# Side-chain replacements in a nanobody against an IS110-like transposase domain

The starting design was a 114-residue nanobody (VHH) directed against the N-terminal domain of an IS110-like transposase from Actinomycetes. Every structure and binding effect described here was inferred by computation, and none was observed experimentally.

Target sequence: MFYVGIDVHRKRSQVAVIDQDGQVLANRNVPNGVEPILKVIGGLPPGTPAASGAAYGTSWLVELLEDYGFAPHLVHPSRCKVIASARLKNDKAGAAILGQLLRADLLPEA

Starting nanobody: QVQLVESGGGLVQVGGSLRLSCVVSGSDFSLAIVGWYRQAPGKRREMVADIIPDGDPDYAGSVKGRFTISRDNAKKTSYLQMNNVKPEDTGVYYCRLLYGGFYWGQGTQVTVSS

Predicted structure:
Amino acid sequence: MFYVGIDVHRKRSQVAVIDQDGQVLANRNVPNGVEPILKVIGGLPPGTPAASGAAYGTSWLVELLEDYGFAPHLVHPSRCKVIASARLKNDKAGAAILGQLLRADLLPEA
Amino acid sequence: QVQLVESGGGLVQVGGSLRLSCVVSGSDFSLAIVGWYRQAPGKRREMVADIIPDGDPDYAGSVKGRFTISRDNAKKTSYLQMNNVKPEDTGVYYCRLLYGGFYWGQGTQVTVSS
């Protein structure tokens, strides 16, 4: 079982892949867009849950995730201090915390 | 059945070079993320480098500028070029494949001697 955390920024996204034990298997910074993100997550099983720290203009990401068989989960980072704090530290931490909270069933979804 | 076979490990002098190989069978290698991890005695396994399908590599800070990961999709092989090796690079190096699941090789020993 895998869990994906995606933190979308203005031009780029941070994408983390986490296993059921919480091990980070990949954590990559890529350009925004369908192909760059699929280069990280496209090999994962259908139905893989993916959390995004919602930001302005993220509807393209939800469409991508649904179109390619992922289960999208959106959260506004300001509604969770742990997410907001991790994002301030660095991009890798922001993406990883989204996936970890999703794995633990602790994500405060919108 | 997915199989990963590492090779190229051995004894190398400080400042020297070594090239590791990982040959993958039983999967669609061209769609996978391939990674190299290492484990020193008494330490946790740590990421060294990984490379996504388009050939874009990422590195641990401790090896950046010294190690180069690459992939040859036609040969279903990943390489780790280790240059300017240091004593802290000693350990067992594992190849990992992420595609539909994740799979580990058996590891190859690298020993850096002065």
């Amino acid at each position: 079982m895998f869990y994906v955390g995606i933190d979308v920024h203005r031009k780029r996204s941070q994408v983390a892949v986490i296993d059921q034990d919480g091990q980070v298997l990949a954590n990559r910074n890529v350009p925004n867009g369908v192909e760059p993100i699929l280069k990280v997550i496209g090999g994962l099983p259908p139905g893989t849950p993916a959390a995004s720290g919602a930001a302005y203009g993220t509807s393209w990401l939800v469409e991508l995730l649904e179109d390619y068989g992922f289960a999208p989960h959106l959260v506004h980072p300001s509604r969770c201090k742990v997410i907001a704090s991790a994002r301030l530290k660095n991009d890798k931490a922001g993406a990883a915390i989204l996936g970890q909270l999703l794995r633990a069933d602790l994500l405060p979804e919108a | 059945q997915v199989q990963l076979v590492e090779s190229g490990g051995g004894l190398v002098q400080v400042g020297g070079s070594l090239r590791l190989s990982c040959v993958v069978s039983g999967s669609d290698f061209s769609l996978a993320i391939v990674g190299w991890y290492r484990q020193a005695p008494g330490k946790r396994r740590e990421m060294v480098a990984d490379i996504i399908p388009d050939g874009d590599p990422d590195y641990a800070g401790s090896v950046k500028g010294r190690f180069t990961i690459s992939r040859d999709n036609a040969k279903k092989t990943s390489y780790l070029q280790m240059n300017n090796v240091k004593p802290e690079d000693t350990g067992v190096y594992y190849c990992r494949l992420l595609y539909g699941g994740f799979y580990w090789g058996q590891g190859t020993q690298v020993t850096v001697s002065s």

Residues are numbered consecutively along each chain, not by an antibody convention. The nanobody's CDR2 loop gathered around Arg28, on a strand of the target, and also reached the target's helical residues Lys39 and Lys92. CDR1 touched target Val40, while CDR3 lay across target Phe2, Leu25, Gly43 and Leu44.

Each mutant carried a replacement in the nanobody and was compared with the parent sequence, meaning the best design at that point.

## 1. p.Asp58Asn

Asp58, in CDR2, packed against target Arg28 and formed a salt bridge with target Lys92. Its replacement by asparagine was predicted to be damaging, and no reliable pose emerged. Asparagine keeps nearly the same shape without the negative charge, which suggested that charge mattered between these two basic residues.

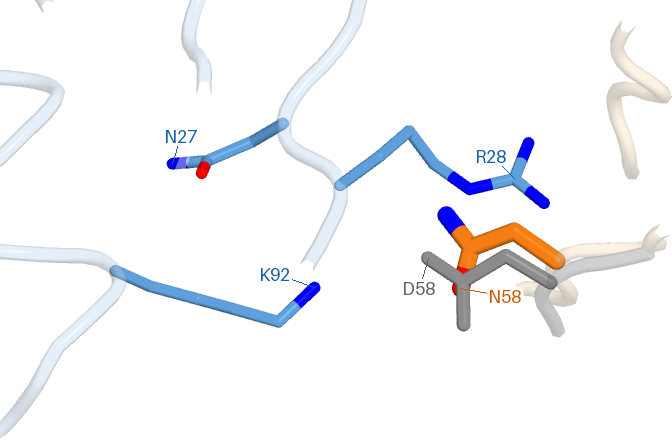
The p.Asp58Asn replacement (old side chain gray, new one orange) is shown with target Asn27, Arg28 and Lys92 (blue). These views use one predicted model apiece and draw its polar contacts as dashes; the text goes by what most predictions agree on, which may be fewer bonds.

## 2. p.Asp58Phe

The same aspartate, lying against target Arg28 and paired with target Lys92, became phenylalanine. Computed binding went down, and the nanobody could not be placed with confidence. An aromatic ring can stack on arginine, but it cannot form a salt bridge, the likely deficiency of both replacements.

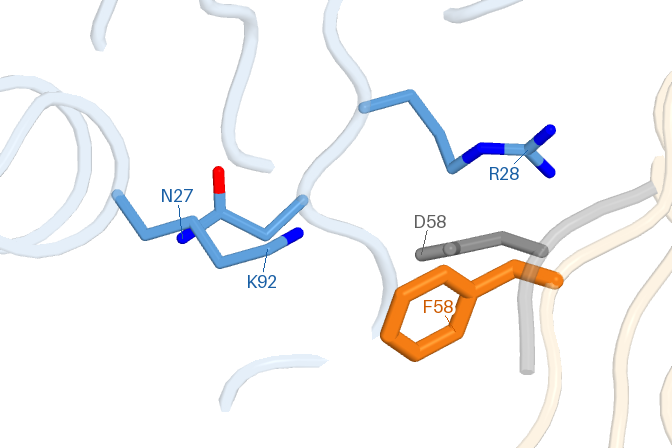
The p.Asp58Phe replacement is shown with target Asn27, Arg28 and Lys92.

## 3. p.Gly100Phe

Gly100, in CDR3, shared a backbone-to-backbone hydrogen bond with Gly43 in a target loop. Introducing phenylalanine gave a predicted loss. The resulting pose was too uncertain to interpret, and since the original bond needed no side chain, the contacts did not explain the result.

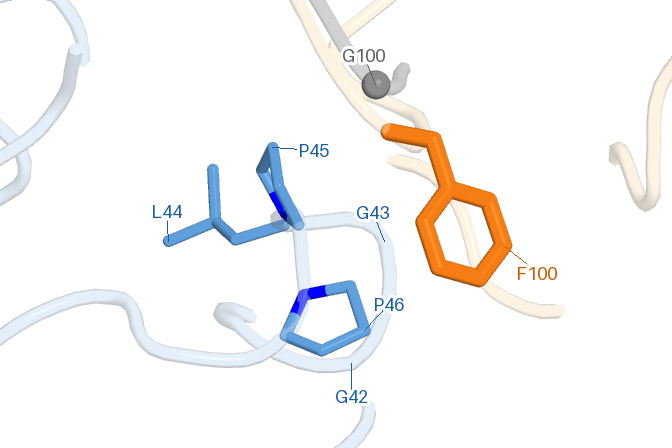
The p.Gly100Phe replacement is shown beside the target loop from Gly42 to Pro46.

## 4. p.Ile52Val

Ile52, in CDR2, rested against target Arg28, and valine shortened it by one carbon. This mutant was predicted to bind less well and had no dependable pose. The smaller side chain may have reached too little of the target surface.

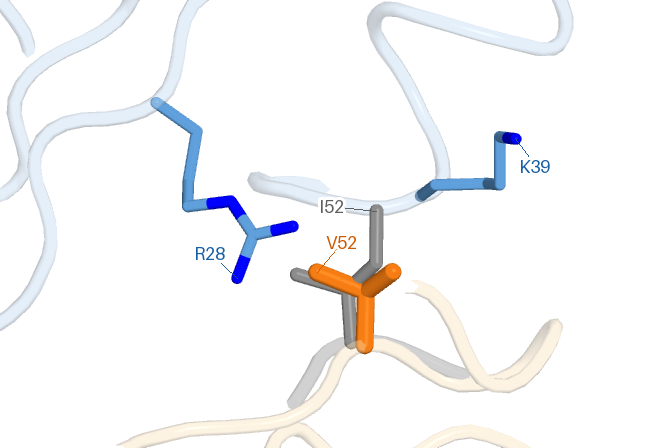
The p.Ile52Val replacement is shown with target Arg28 and Lys39.

## 5. p.Ile33Gln

Ile33, in CDR1, made a hydrophobic contact with target Val40. Glutamine in its place was predicted to be damaging, leaving the arrangement of the complex uncertain. A polar amide was probably a poor partner for valine, whose side chain offers no hydrogen bonds.

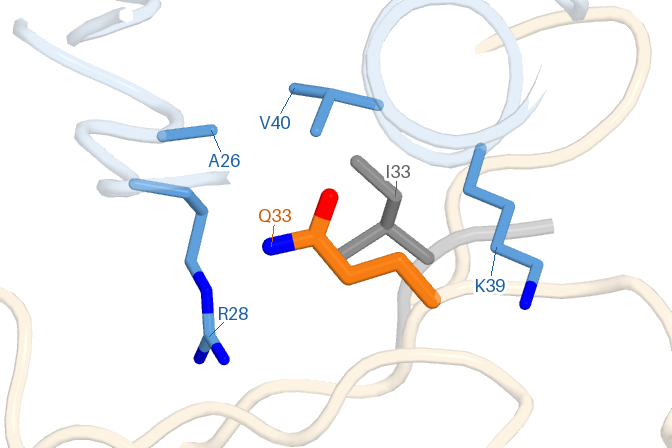
The p.Ile33Gln replacement is shown with target Ala26, Arg28, Lys39 and Val40.

## 6. p.Pro53Lys

Pro53, in CDR2, lay against target Lys39 and was exchanged for lysine. The result was a predicted loss, with no trustworthy pose. Either repulsion between the two lysines or the removal of proline's restraint on the loop could have been responsible.

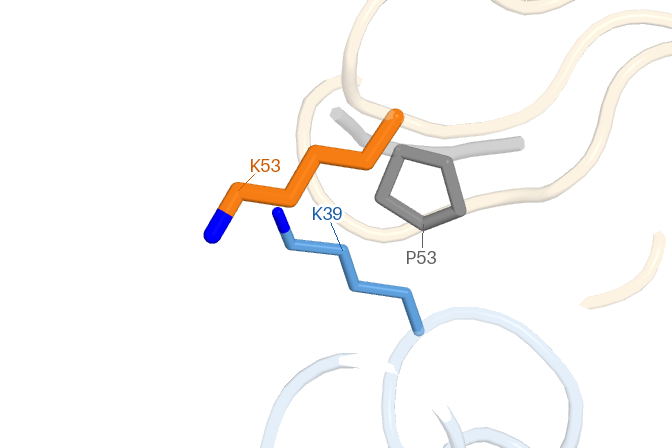
The p.Pro53Lys replacement is shown with target Lys39.

## 7. p.Tyr99Leu

Leucine replaced Tyr99, a CDR3 residue that packed on target Gly43. The replacement was predicted to be tolerated, with no clear gain, so the parent sequence was kept. Leu99 only grazed Gly43, and nanobody Pro53 lost its contact with target Lys39. Neither of the original contacts appeared essential in this mutant.

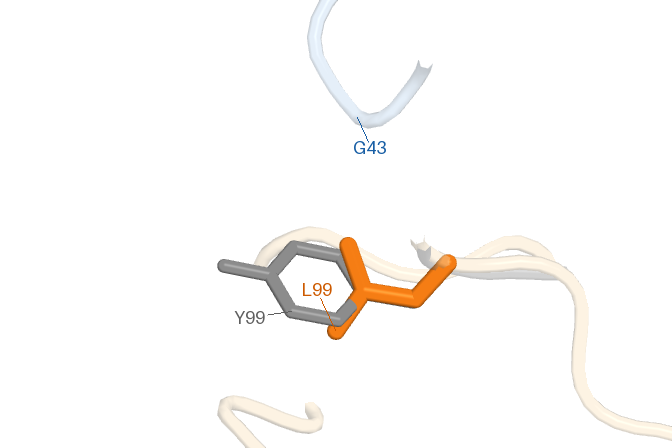
The p.Tyr99Leu replacement is shown with target Gly43.

## 8. p.Ile52Tyr

Ile52, the aliphatic neighbor of target Arg28, was enlarged to tyrosine. Computed binding fell, and no convincing pose was found. Taken with the valine mutant, this suggested a limited space that valine underfilled and a rigid ring overcrowded.

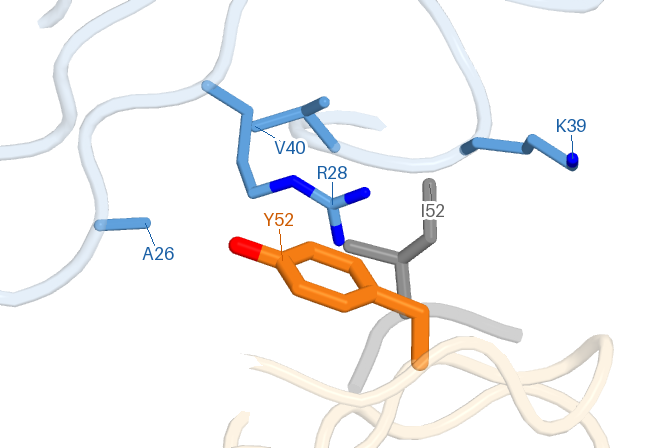
The p.Ile52Tyr replacement is shown with target Ala26, Arg28, Lys39 and Val40.

## 9. p.Asp56Tyr

Asp56, in CDR2, held target Arg28 through both a salt bridge and a hydrogen bond from its own backbone. Tyrosine at this position was predicted to be damaging. The pose could not be settled, but removal of the carboxylate was a plausible cause.

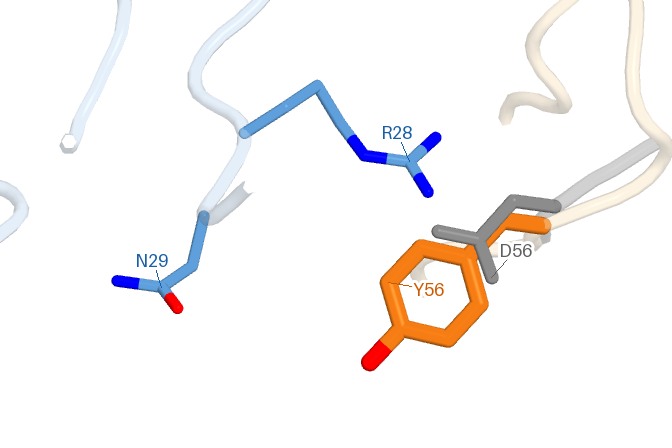
The p.Asp56Tyr replacement is shown with target Arg28 and Asn29.

## 10. p.Ile52Leu

Ile52, which packed on target Arg28, was changed to its isomer leucine. This was predicted to be advantageous, and the mutant became the parent sequence. Leu52 kept the Arg28 contact and also reached target Val40. Moving the branch one carbon outward probably extended the hydrophobic packing, with more reach than valine and less bulk than tyrosine.

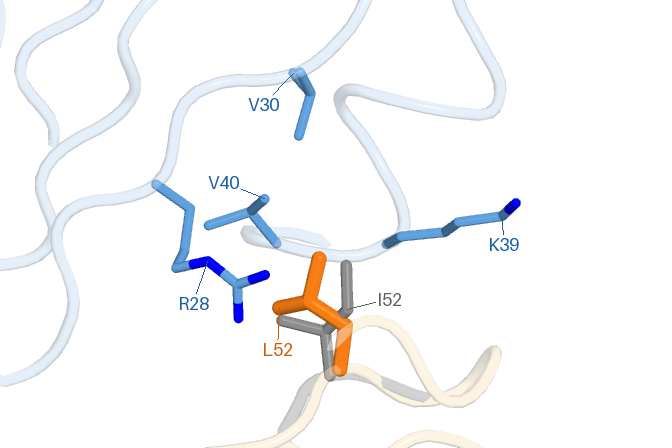
The p.Ile52Leu replacement is shown with target Arg28, Val30, Lys39 and Val40.

## 11. p.Asp56Lys

In the parent sequence carrying Leu52, lysine reversed the charge of Asp56, a salt-bridge and hydrogen-bond partner of target Arg28. Computed binding went down. The backbone hydrogen bond survived, but the salt bridge was gone and Lys56 sat near the positively charged target Arg12. Nanobody Pro53 also slipped off target Lys39. Lost attraction and added repulsion probably both contributed.

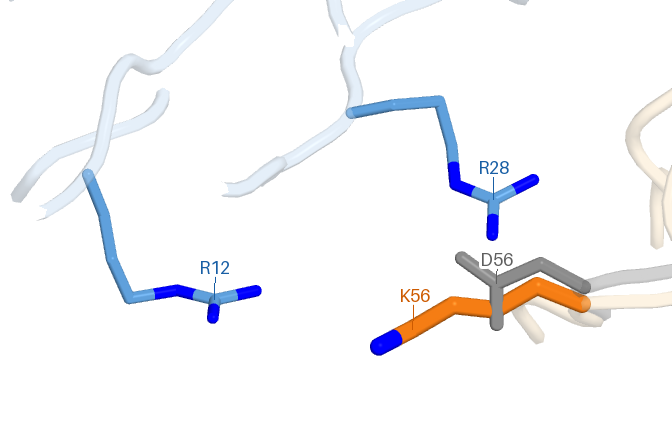
The p.Asp56Lys replacement is shown with target Arg12 and Arg28.

## 12. p.Phe102Leu

Phe102, in CDR3, packed against two hydrophobic strand residues of the target, Phe2 and Leu25. Replacing it with leucine produced a large predicted gain, and this mutant, carrying both Leu52 and Leu102, became the parent sequence. Leu102 touched the same two residues, so the contacts alone did not account for the gain. A smaller, nonplanar side chain may have fitted the patch more comfortably.

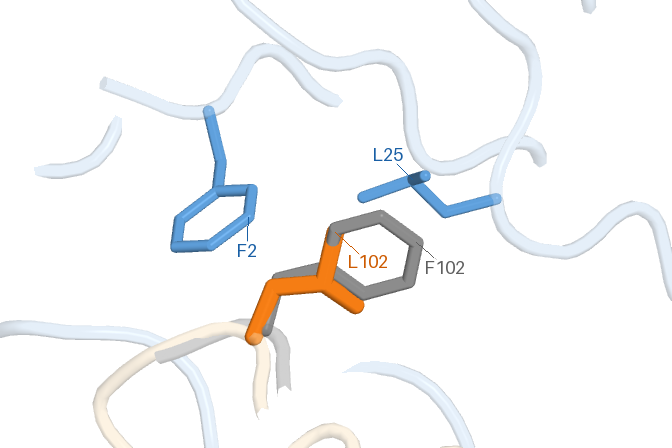
The p.Phe102Leu replacement is shown with target Phe2 and Leu25.

## 13. p.Ile33Phe

Phenylalanine was placed at position 33, where isoleucine had touched target Val40. The replacement was predicted to be severely damaging. Phe33 contacted target Ala26 and Arg28 as well as Val40, and nanobody Tyr37 gained a hydrogen bond to the backbone of target Leu25. However, nanobody Arg96 stopped packing on Leu25, and nanobody Leu98 lost both Phe2 and Leu25 of the target. The ring probably shifted the nanobody, gaining local contacts at the expense of more valuable CDR3 packing.

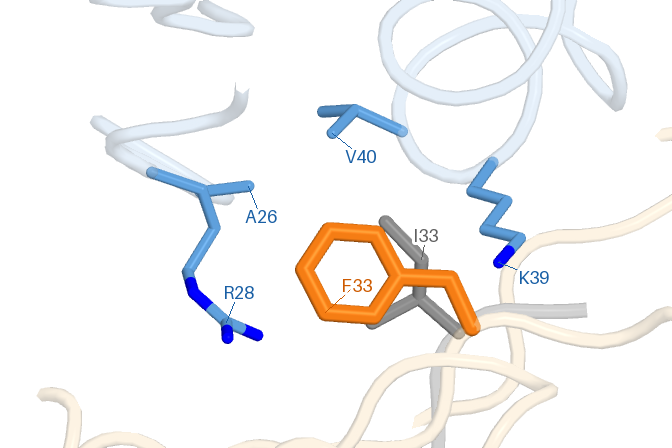
The p.Ile33Phe replacement is shown with target Ala26, Arg28, Lys39 and Val40.

## 14. p.Asp56Tyr

Tyrosine again replaced Asp56, with its two links to target Arg28, this time alongside Leu52 and Leu102. A predicted loss followed. Here the pose could be interpreted, and Tyr56 retained the backbone hydrogen bond without the salt bridge. Together with the lysine mutant, this pointed to the negative charge as the important feature of the side chain.

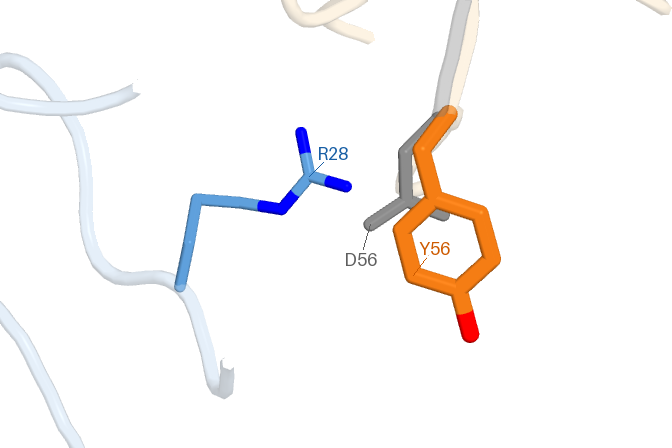
The p.Asp56Tyr replacement is shown with target Arg28.

## 15. p.Arg96Val

Arg96, in CDR3, packed on target Leu25 and donated a hydrogen bond to its backbone. With valine in its place, computed binding dropped sharply. Val96 made no lasting contact with the target. Although hydrophobic, it was probably too short to reach Leu25, and its side chain had no donor to offer the backbone.

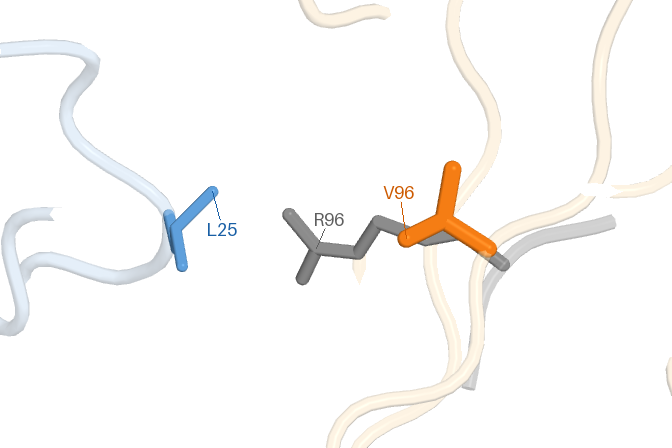
The p.Arg96Val replacement is shown with target Leu25.

## 16. p.Gly100Arg

Gly100, joined through its backbone to that of target Gly43, was replaced by arginine. Computed binding was essentially unchanged, and the parent sequence was retained. Arg100 made the same hydrogen bond and added no contact. Glycine was therefore apparently dispensable here, and size alone seemed unlikely to explain the earlier phenylalanine result.

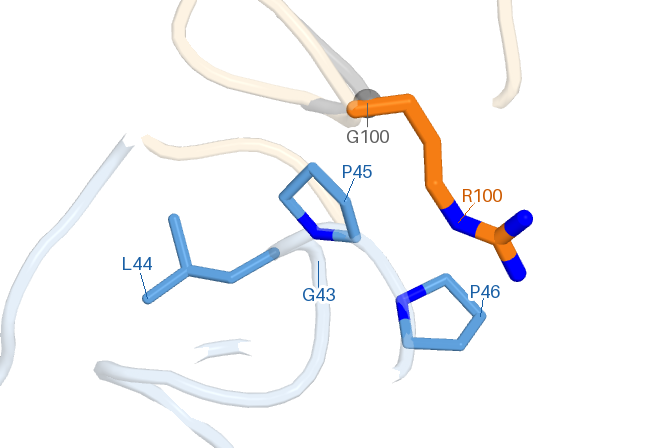
The p.Gly100Arg replacement is shown with target Gly43, Leu44, Pro45 and Pro46.

## 17. p.Gly100Asp

Aspartate introduced a negative charge at Gly100, the backbone partner of target Gly43. It was predicted to be tolerated and was not carried forward. The hydrogen bond persisted, and the similar results with opposite charges suggested that the side chain faced mostly solvent.

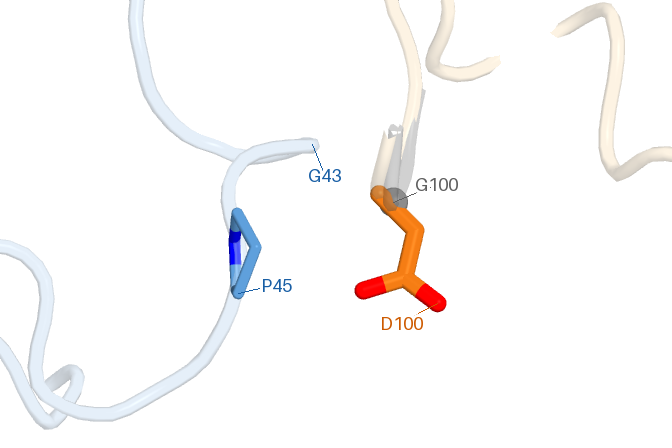
The p.Gly100Asp replacement is shown with target Gly43 and Pro45.

## 18. p.Ile33Ala

Ile33 and its contact with target Val40 were trimmed back by replacement with alanine. The predicted loss was large, and no credible pose remained. A methyl group probably left a gap against Val40. With glutamine and phenylalanine also unfavorable, the position appeared to require both hydrophobicity and an intermediate size.

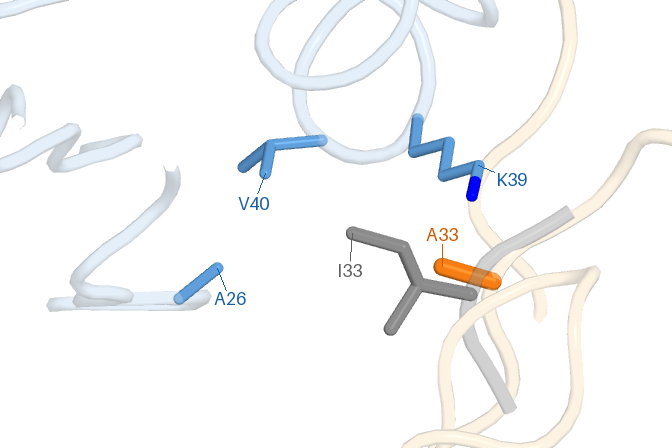
The p.Ile33Ala replacement is shown with target Ala26, Lys39 and Val40.

## 19. p.Gly100Glu

Glutamate replaced Gly100, which was hydrogen-bonded to the backbone of target Gly43. The predicted effect was neutral, so the parent sequence stood. Glu100 preserved the bond, as arginine and aspartate had. Phenylalanine remained the exception, but it had been tested in the starting design, so its effect could have reflected either the ring or that background.

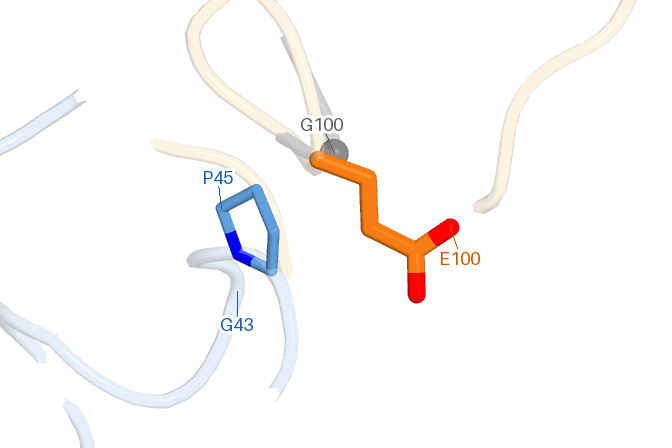
The p.Gly100Glu replacement is shown with target Gly43 and Pro45.

## The final design

The best design overall was p.Ile52Leu/p.Phe102Leu, which showed a large predicted gain over the starting nanobody and a confidently modelled interface.

Final nanobody: QVQLVESGGGLVQVGGSLRLSCVVSGSDFSLAIVGWYRQAPGKRREMVADILPDGDPDYAGSVKGRFTISRDNAKKTSYLQMNNVKPEDTGVYYCRLLYGGLYWGQGTQVTVSS

Besides the new contact between Leu52 and target Val40, nanobody Asp54 now formed a salt bridge with target Lys39, and nanobody Asp50 added a hydrogen bond from its backbone to target Arg28. The starting hydrogen bond from nanobody Pro57 to that arginine was no longer evident.

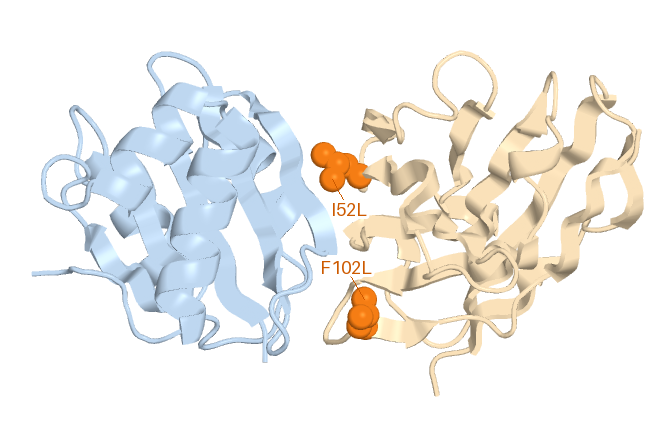
The whole final complex is shown with the target pale blue, the nanobody pale orange and the replaced side chains as orange spheres.

## What the predictions favored against this target

The predictions favored an acidic CDR2 facing the target's basic residues. Nanobody Asp50 and Asp56 paired with target Arg28, Asp54 with Lys39, and Asp58 with Lys92. Every tested removal of the charge at 56 or 58 lowered computed binding, as did lysine at 53. Positions 50 and 54 were not varied.

At the hydrophobic contacts, the predictions favored medium-sized aliphatic side chains on the nanobody: Ile33 and Leu52 against target Val40, and Leu102 beside the untested Leu98 against target Phe2 and Leu25. Aromatic rings fared worse at 33, 52 and 102, and so did smaller side chains at 33 and 52 and a polar one at 33. Nanobody Arg96 appeared to need its length and hydrogen-bond donors to hold target Leu25.

Positions 99 and 100, beside target Gly43, offered more freedom but no predicted gain. Leucine was tolerated at 99 and either charge at 100, although phenylalanine at 100 was disfavored in the starting design. Overall, the predictions favored preserving the salt bridges and refining hydrophobic shape, while avoiding bulk that added contacts in one place and displaced them in another.